Target, the type II restriction enzyme NspV from Nostoc sp.: TILTIEALRTEAAIFSAAESIHPEPLLYGVTDGKAVGTYIEQKFRLYLKEHYEFVQGNSASGIDFPGLLVDVKVTSIRQPQSSCPFKSARQKIFGLGYSLLIFVYDKIDNSTNRTATLNILHTIYVSAERTADFQMTRGIRNILANEGNKDDLIAFMSDRNLPVDEIEAGNVADEILRNPPMQGFLTISNALQWRLQYGRVIERAGQEDGILTVYRNNP

Starting antibody Fv: VH: QVQLVESGGGVVQPGRSLRLSCTASGFTFSDYAMHWVRQAPAKGLEWVAVIFYDGSNKYYADSVKGRFTFSRDNSQDTLYLQLNSLRPEDTAVYYCARHPLYSGSKYGAFDIWGQGTMVTVSS VL: AIRMTQSPSSFSASTGDRVTITCRASQDISSYVAWYQQKSGKAPKFLIYAASTLQSGVPSRFSGSGSGTDFTLTINSLQSEDFATYYCQQYYSTPYTFGQGTRVEIT

Here is the predicted structure of the unmutated complex.
């Protein structure tokens, strides 16, 4: 069966429920979030491969499901963040160029049994246009709502240290005026790679178009 | 073809050391946790150790803690087990085994085994 | 550590017989039990996981059952290639542990 985004979301919910009660003894005592994330990403991909056909991501493509333009992120509820490759400063305004499927876990170690449980508290699907930076898009949308011009947009991008040169800033400002961005809900920090922070999408899942609750563990 | 091949076994005197190797092929080695399981002559199977895919976590059976060291080299698709302070009771065939990554009910079993390498500890 | 107690230790049988091997865990391990077949001089072969699910390529004459603490492996209509030693294994938590083995011998 060819994997669709709807099937991906459905299977992610089933996987999240099963993983939340499944013991993970190999994760006992593991504190490295990257190690936990890679482990669960791999487990989820193998789970899907039993029944679905899809193009798999690799280091060259940079995302897990390039045929669907979806990337999987696995993060702790205690500091819900991850990184992704920097492609363009435009990503802070218009989005990453792909959607996110985010598993948010609370890892609980049991020292008596020497095992762990990855309690998946949230699984969230964020459509590509909602993956832009919250503060950047809010500011731009406020400028547009108050009938700001190209120079106002360029000044704002400079004030926020968007990493663009003068020519690119002008091009981005023209694009904003032609195609105003949607409100983004990530926090994206400048670095060698983007640092994506997910606190807001966790809070707003199910309350915003394009930010869907795929799974929620009821306490 | 998925394959695990152990080597490095031999006959040694008590108190001496050996280093076992296990070479993997046919799968993405760095994505799997790996185990050692041993079997004394005419005896059952005994789990020895596990190493996580990046080498970050290792767990050992009580019978070998402090004497055995498990490591992996993901650039060479190879596992190593350093056997120190060997005792006659460590005499066994040593198997490397792969931990499957399927979600659900298969997780934690050993789906691929090597053919084993014999370690004999005697005076 | 979770103790797996397997019985019987050995079993004499003829081709065509129904063979049942039991395995008892020292605590509730849900269905996290695997069964392995080992022929003399060979590595163990993975047969069953999740107490009752056959691994791909395993003949349908093999079956497993159980949950909690009590598990069985059944071979319906024993074949000549089935003479081997069988092990149960829990994979609920580390240290992973095996039963003592059951040797199925030809009469």
């Amino acid at each position: 069966t060819i994997l669709t985004i709807e099937a991906l979301r459905t299977e992610a919910a089933i996987f999240s429920a099963a993983e939340s009660i499944h013991p993970e003894p190999l994760l006992y005592g593991v504190t490295d979030g990257k190690a936990v994330g890679t482990y669960i990403e791999q487990k989820f991909r193998l789970y899907l491969k039993e029944h679905y056909e899809f193009v798999q991501g690799n280091s060259a493509s940079g995302i897990d499901f390039p045929g669907l333009l979806v990337d999987v992120k696995v993060t702790s509820i205690r500091q819900p963040q991850s990184s992704c490759p920097f492609k363009s400063a435009r990503q802070k305004i218009f989005g990453l160029g792909y959607s996110l499927l985010i598993f948010v876990y609370d890892k609980i170690d049991n020292s008596t049994n020497r095992t762990a449980t990855l309690n998946i508290l949230h699984t969230i699907y964020v459509s590509a246009e909602r993956t832009a930076d919250f503060q950047m898009t809010r500011g731009i949308r406020n400028i547009l709502a108050n009938e700001g011009n190209k120079d106002d947009l360029i000044a704002f991008m400079s004030d926020r240290n968007l990493p663009v040169d003068e020519i690119e800033a002008g091009n981005v400002a023209d694009e904003i005026l032609r195609n105003p961005p949607m409100q983004g809900f990530l926090t994206i920090s400048n670095a060698l790679q983007w640092r994506l922070q997910y606190g807001r999408v966790i809070e707003r899942a199910g309350q915003e178009d394009g930010i869907l609750t795929v799974y929620r563990n009821n306490p | 073809q998925v394959q695990l091949v152990e080597s490095g076994g031999g006959v040694v005197q008590p108190g001496r050391s050996l280093r076992l190797s296990c070479t993997a092929s046919g799968f993405t080695f760095s994505d799997y946790a790996m185990h050692w399981v041993r079997q004394a002559p005419a005896k059952g199977l005994e789990w020895v150790a596990v190493i996580f895919y990046d080498g970050s976590n290792k767990y050992y059976a009580d019978s070998v803690k402090g004497r055995f060291t498990f490591s992996r080299d993901n650039s060479q698709d190879t596992l190593y087990l350093q056997l120190n302070s060997l005792r006659p009771e460590d005499t066994a065939v040593y198997y490397c085994a792969r931990h499957p990554l399927y979600s659900g009910s298969k997780y934690g079993a050993f789906d691929i085994w090597g053919q084993g390498t014999m370690v004999t500890v005697s005076s | 550590a979770i103790r797996m107690t397997q019985s019987p230790s050995s079993f004499s049988a003829s081709t065509g017989d129904r063979v049942t091997i039991t395995c008892r865990a020292s605590q509730d391990i849900s269905s996290y039990v695997a069964w392995y077949q080992q022929k003399s001089g060979k590595a163990p072969k993975f047969l069953i996981y999740a107490a009752s699910t056959l691994q791909s390529g395993v003949p349908s004459r093999f079956s497993g059952s159980g949950s909690g603490t009590d598990f069985t492996l059944t071979i319906n209509s024993l074949q000549s290639e089935d003479f081997a030693t069988y092990y149960c294994q829990q994979y609920y938590s580390t240290p992973y542990t095996f039963g003592q083995g059951t040797r199925v011998e030809i009469t």

The site on NspV is built largely from helices and loops. One stretch runs from Phe15 through Pro25 and Leu26 to Val30, another from Ala35 through Tyr39 to Glu50, and Asn113, Arg114 and Thr115 complete the surface.

Binding has not been measured, and every structure and outcome here comes from a structure prediction. Antibody residues are marked heavy or light and numbered sequentially along each chain; residues with no chain label belong to the target. The parent is the best design so far, beginning with a starting Fv that the prediction cannot place reliably on NspV.

## Trial 1: heavy A33Y + heavy F52W + light Y96F

The mutations enlarge side chains in CDR-H1 and CDR-H2 and remove a hydroxyl from CDR-L3. Without a reliable starting pose, the old residues have no contacts to report.

The variant is a far better predicted binder and becomes the parent. Heavy Tyr33 rests against Leu26 and Tyr39, heavy Trp52 covers Leu27, Val30, Ala35 and Tyr39, and light Phe96 meets Pro25. Broad rings probably suit this mostly nonpolar patch, though no single mutation can take the credit.

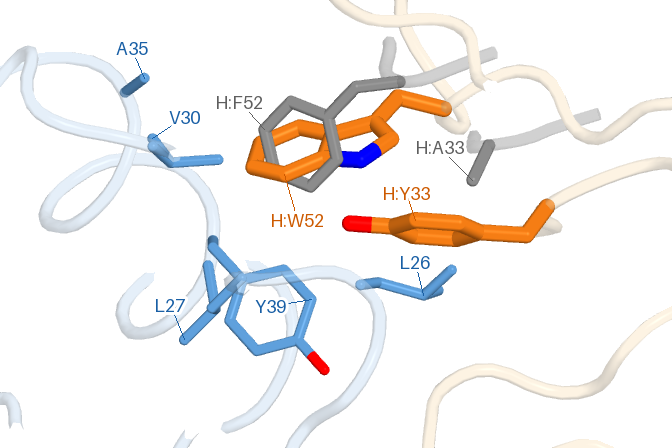
Heavy F52W and A33Y, with old side chains in gray, new ones in orange, and target Leu26, Leu27, Val30, Ala35 and Tyr39 in blue. In every panel, a dashed line is a polar contact in that particular model; some don't hold up in repeat predictions, and the text doesn't count them.

## Trial 2: heavy Y33A + heavy K106Y + light F96Y

In the parent, heavy Tyr33 touches Leu26 and Tyr39, and light Phe96 touches Pro25. Heavy Lys106, in CDR-H3, has no consistent partner.

The calculation strongly disfavors this combination. The Fv no longer has a dependable pose, so contacts cannot show which mutation is responsible. Keeping heavy Trp52 is evidently not enough in this background.

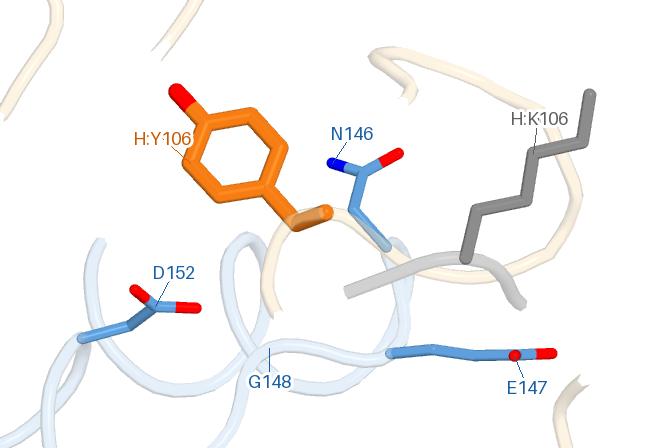
Heavy K106Y, with the parent overlaid on the variant's pose and target Asn146, Glu147, Gly148 and Asp152 drawn.

## Trial 3: heavy L101V + light F96Y

Heavy Leu101, in CDR-H3, lies against Tyr39, Lys43 and Leu46, while light Phe96 sits on Pro25.

The variant comes out about level in the prediction, and the parent stays. The shorter heavy Val101 touches Gln42 and Leu46, and light Tyr96 still meets Pro25. Heavy Ser30, Tyr53 and Tyr102 gain contacts along the target helix, while light Tyr92 and Ser93 lose their packing against Thr115 and Arg114. These shifts may cancel out.

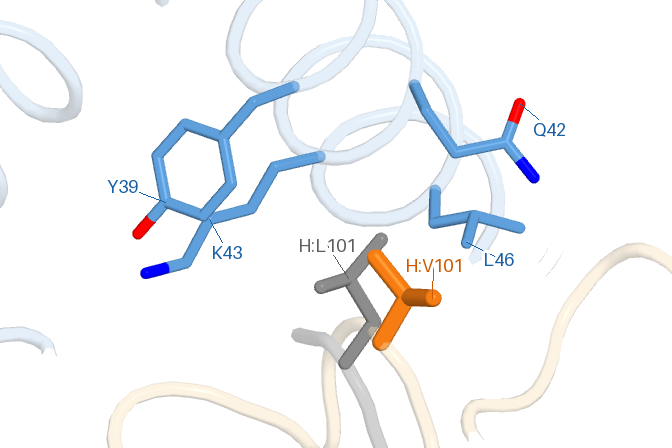
Heavy L101V beside target Tyr39, Gln42, Lys43 and Leu46.

## Trial 4: heavy Y33A + light F96W

One mutation removes the heavy Tyr33 ring from Leu26 and Tyr39. The other enlarges light Phe96, which contacts Pro25.

This pair comes out slightly ahead in the prediction and is carried forward. Heavy Ala33 only grazes Leu26, but light Trp96 spans both Pro25 and Leu26, and heavy Tyr53 picks up Tyr39. The larger light-chain ring and heavy Tyr53 plausibly make up for the packing that heavy Tyr33 supplied.

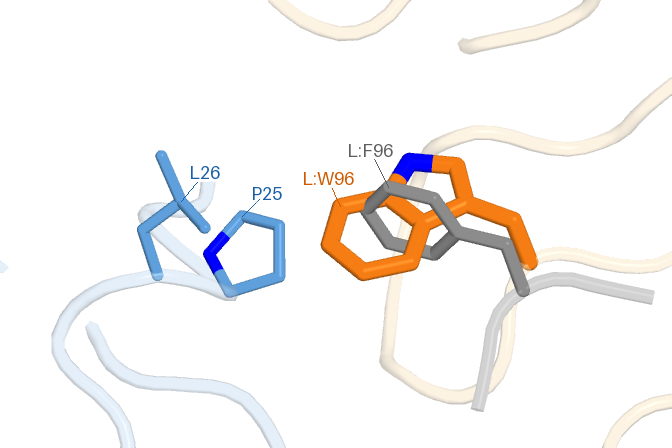
Light F96W beside target Pro25 and Leu26.

## Trial 5: heavy Y102W + light W96Y

Heavy Tyr102, in CDR-H3, leans on Leu46 and Glu50. Light Trp96 covers Pro25 and Leu26.

The result is a slightly poorer predicted binder, and neither mutation is kept. Heavy Trp102 reaches Phe15, Ala18, Lys43, Tyr47 and Glu50, but light Tyr96 holds only Pro25, and light Thr94 slips off that proline. The losses in CDR-L3 may outweigh the wider reach of CDR-H3.

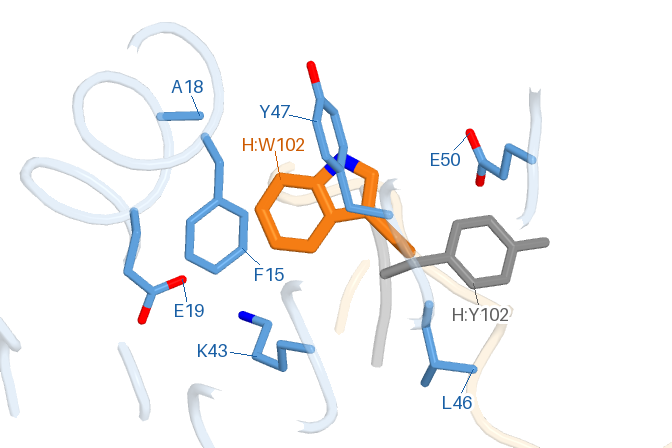
Heavy Y102W among target Phe15, Ala18, Lys43, Leu46, Tyr47 and Glu50.

## Trial 6: heavy A33F + heavy S103L

Both mutations add hydrophobic bulk. Heavy Ala33 just brushes Leu26, and heavy Ser103, in CDR-H3, makes no lasting contact.

Predicted binding is essentially unchanged, so the parent stands. Heavy Phe33 fits against Leu26 and Tyr39, while heavy Leu103 hydrogen-bonds to Glu50 through its backbone, which does not require a leucine. Heavy Trp52 loses its packing and hydrogen bond with Leu26, perhaps offsetting the new ring.

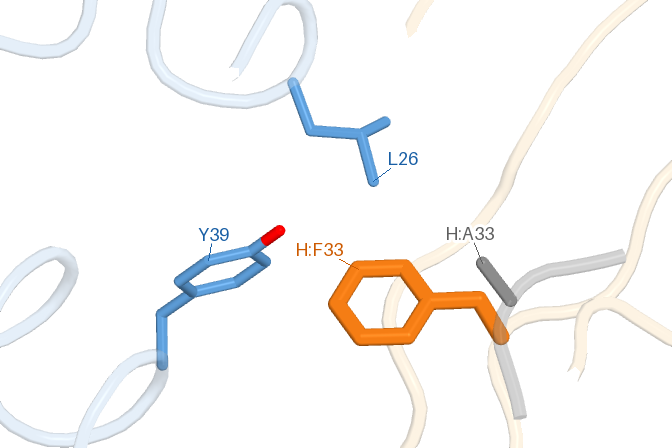
Heavy A33F beside target Leu26 and Tyr39.

## Trial 7: light S30R

Light Ser30, in CDR-L1, has no regular contact with the target. The mutation gives it a long, positively charged side chain.

The calculation favors the change, making this the new parent. Light Arg30 hydrogen-bonds to the backbone of Ile21; elsewhere, heavy Tyr53 gains Thr38 and heavy Ser103 gains Phe15. As the only mutation, S30R earns the credit, probably because arginine can reach a backbone carbonyl that serine cannot.

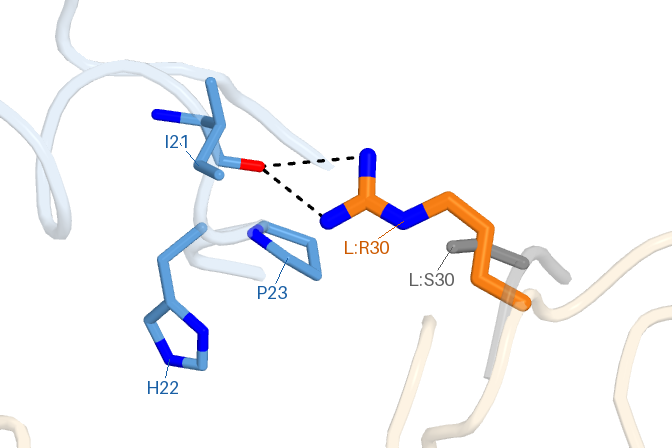
Light S30R beside target Ile21, His22 and Pro23.

## Trial 8: heavy N57T + light R30S + light W96Y

Heavy Asn57, in CDR-H2, skims Leu26 and Val30. Light Arg30 bonds to the Ile21 backbone, and light Trp96 lies over Pro25 and Leu26.

This variant falls far behind in the prediction and is dropped. Heavy Thr57 only skims Val30, light Ser30 loses Ile21, and light Tyr96 loses Leu26. Hydrogen bonds from light Tyr32 to His22 and between the backbones of light Thr94 and Arg114 also disappear, suggesting a general loosening of the light chain's hold.

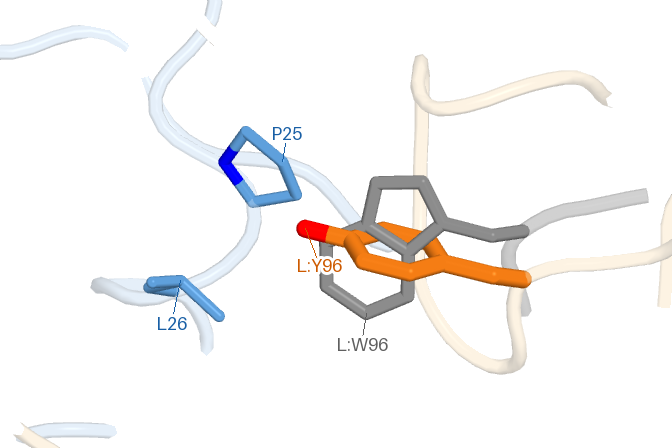
Light W96Y beside target Pro25 and Leu26.

## Trial 9: light R30S + light A50W + light W96Y

Light Ala50, in CDR-L2, has no stable target contact. It becomes tryptophan alongside the same replacements of light Arg30, on Ile21, and light Trp96, on Pro25 and Leu26.

A far poorer predicted binder results, and the parent is retained. The pose is too uncertain for new contacts to be read. Losing the arginine and the CDR-L3 tryptophan may be enough to explain this, leaving the effect of light Trp50 unknown.

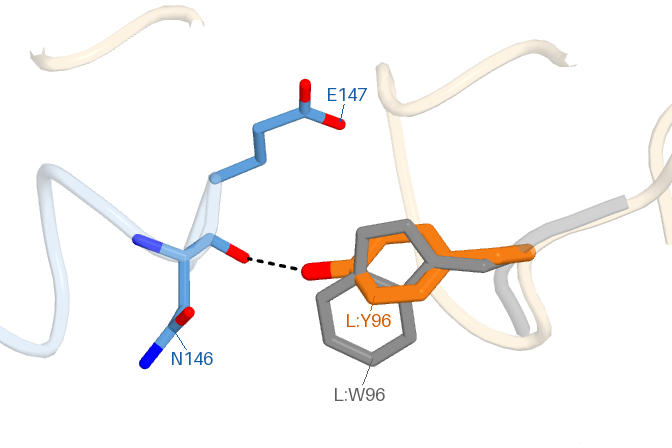
Light W96Y, with the parent overlaid on the variant's pose and target Asn146 and Glu147 drawn.

## Trial 10: heavy Y102F + light R30S + light W96Y

In this parent, heavy Tyr102 touches Leu46, Tyr47 and Glu50 and hydrogen-bonds to the glutamate. Its hydroxyl is removed, along with the light-chain side chains that engage Ile21, Pro25 and Leu26.

The set is heavily disfavored by the calculation and is not kept. Heavy Phe102 still meets Leu46 and Glu50, but without the hydrogen bond. Light Ser30 and Tyr96 again give up Ile21 and Leu26, and light Thr94 loses Pro25 and its backbone bond to Arg114. The cost therefore cannot be pinned on the hydroxyl.

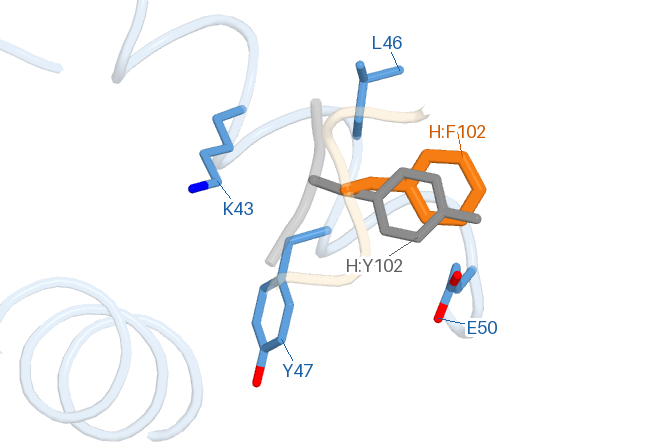
Heavy Y102F beside target Lys43, Leu46, Tyr47 and Glu50.

## Trial 11: heavy Y107F + light R30S + light W96Y

Heavy Tyr107, in CDR-H3, contacts His22, Glu24 and Lys43 and hydrogen-bonds to Glu24 and Tyr39. Light Arg30, on Ile21, and light Trp96, on Pro25 and Leu26, are replaced as before.

The variant comes out behind in the prediction, leaving the parent in place. Heavy Phe107 keeps only His22, light Ser30 has no steady partner, and light Tyr96 keeps only Pro25. Trials 8 to 11 all share light R30S + W96Y, which points to that pair as a likely common cause.

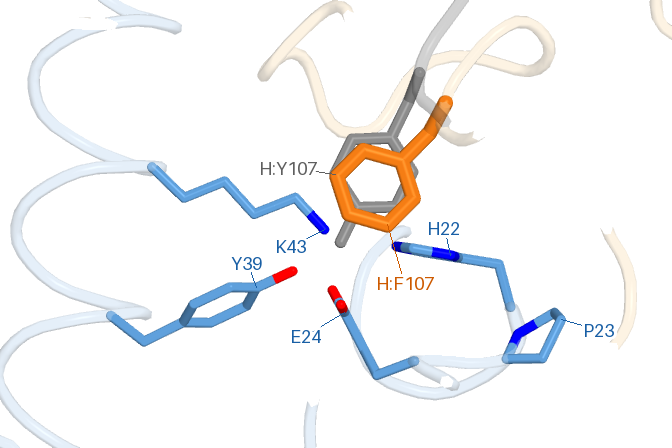
Heavy Y107F among target His22, Pro23, Glu24, Tyr39 and Lys43.

## Trial 12: heavy A33F + heavy N57I + heavy S103L + light W96F

Heavy Ala33 has a glancing contact with Leu26, as heavy Asn57 does with Leu26 and Val30. Heavy Ser103 touches Phe15, and light Trp96 covers Pro25 and Leu26.

The calculation slightly favors this variant, and it becomes the parent. Heavy Phe33 sits against Leu26 and Tyr39, heavy Ile57 against Val30, and heavy Leu103 among Phe15, Ala18 and Tyr47. Light Phe96 retains both Pro25 and Leu26. Fuller nonpolar packing is the likely benefit, tempered by heavy Trp52 losing Leu26 and Val30. Heavy A33F + S103L makes no difference in trial 6, so the other mutations or the changed background probably matter.

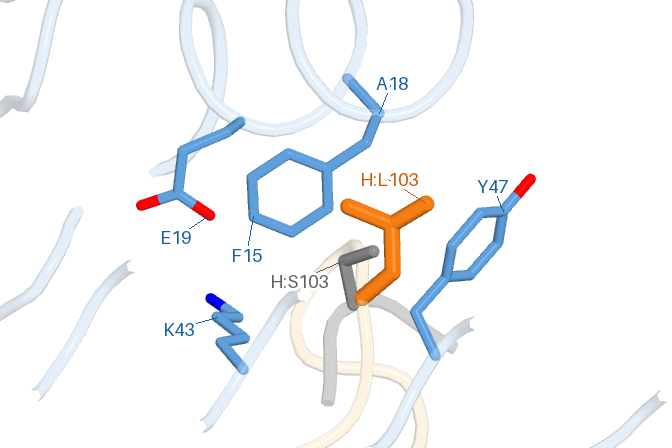
Heavy S103L among target Phe15, Ala18, Glu19, Lys43 and Tyr47.

## Trial 13: heavy H99R + heavy L103M

Both positions are in CDR-H3. Heavy His99 touches Leu26, and heavy Leu103 nestles against Phe15, Ala18 and Tyr47.

The pair gives a poorer predicted binder and is discarded. Heavy Arg99 trades Leu26 for a salt bridge with Glu24, heavy Met103 finds no steady contact, and light Tyr92 and Ser93 lose hydrogen bonds to Thr115 and Arg114. Accommodating the arginine may shift the interface at a cost the salt bridge cannot repay, although the mutations are not tested separately.

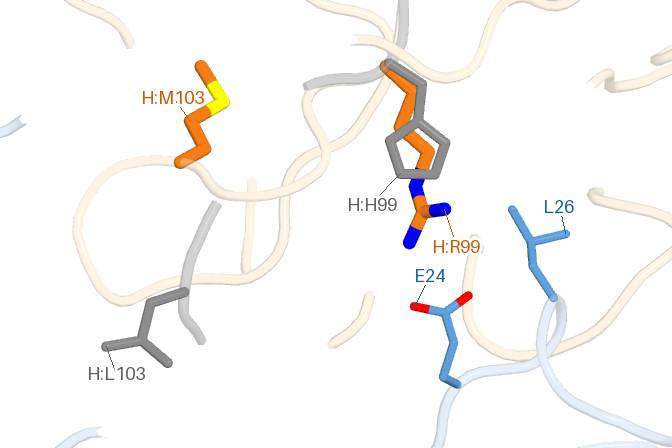
Heavy L103M and H99R, with the parent overlaid on the variant's pose and target Glu24 and Leu26 drawn.

## Trial 14: heavy Y102R + heavy L103M + heavy S105L

Heavy Tyr102 now rests on Glu50, and heavy Leu103 on Phe15, Ala18 and Tyr47. Heavy Ser105, further along CDR-H3, has no persistent contact.

The prediction is roughly a tie, and the parent stays. Heavy Arg102 forms a salt bridge with Glu50, heavy Met103 takes over the leucine's contacts, and heavy Leu105 meets His22. Methionine can thus fit here, which casts more suspicion on heavy Arg99 in trial 13. The contacts do not explain why the additions bring no gain.

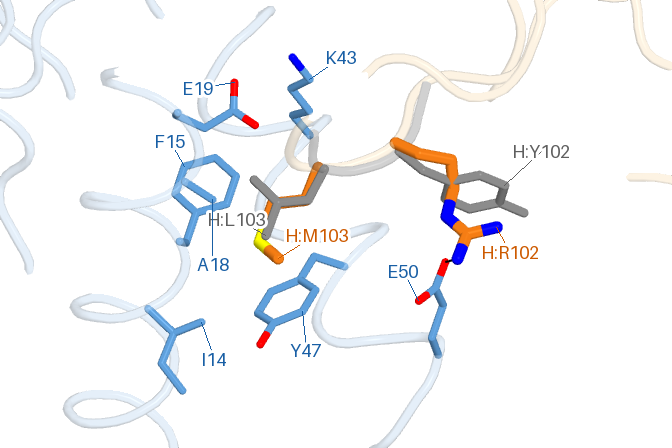
Heavy L103M and Y102R near target Phe15, Ala18, Tyr47 and Glu50.

## The resulting design and what NspV asks of it

The best design overall is the one from trial 12: VH: QVQLVESGGGVVQPGRSLRLSCTASGFTFSDYFMHWVRQAPAKGLEWVAVIWYDGSIKYYADSVKGRFTFSRDNSQDTLYLQLNSLRPEDTAVYYCARHPLYLGSKYGAFDIWGQGTMVTVSS VL: AIRMTQSPSSFSASTGDRVTITCRASQDIRSYVAWYQQKSGKAPKFLIYAASTLQSGVPSRFSGSGSGTDFTLTINSLQSEDFATYYCQQYYSTPFTFGQGTRVEIT

It carries heavy A33F + F52W + N57I + S103L and light S30R + Y96F. It is a far better predicted binder than the start, with moderate confidence in the modelled interface.

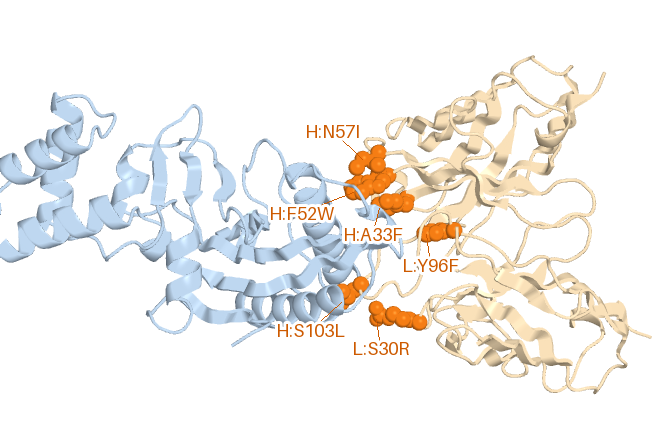
The whole final complex, with NspV in pale blue, the Fv in pale orange, and side chains that differ from the start as orange spheres.

The predictions favor aromatic cover over Pro25, Leu26, Leu27 and Tyr39, supplied by heavy Trp52 and Tyr53 and a ring at light 96. Heavy Phe33 with light Phe96 serves, as does heavy Ala33 with light Trp96. Around this core, they favor aliphatic side chains: heavy Ile57 on Val30, heavy Leu101 along Tyr39, Lys43 and Leu46, and leucine or methionine at heavy 103 against Phe15, Ala18 and Tyr47. Most of these preferences rest on grouped mutations.

Among polar contacts, the best supported is light Arg30 reaching the Ile21 backbone. The model also has heavy Asp31 pairing with Arg45 and Lys49, heavy Tyr59 bonding to the Leu26 and Tyr28 backbone, and light residues 92 to 94 engaging Asn113 to Thr115, though no trial varies them.

The calculation disfavors combining serine at light 30 with tyrosine at light 96, and probably arginine at heavy 99. Variants that add salt bridges or larger rings in CDR-H3 show no predicted gain, so a new contact there should be weighed against any loss around Leu26 and along the light chain.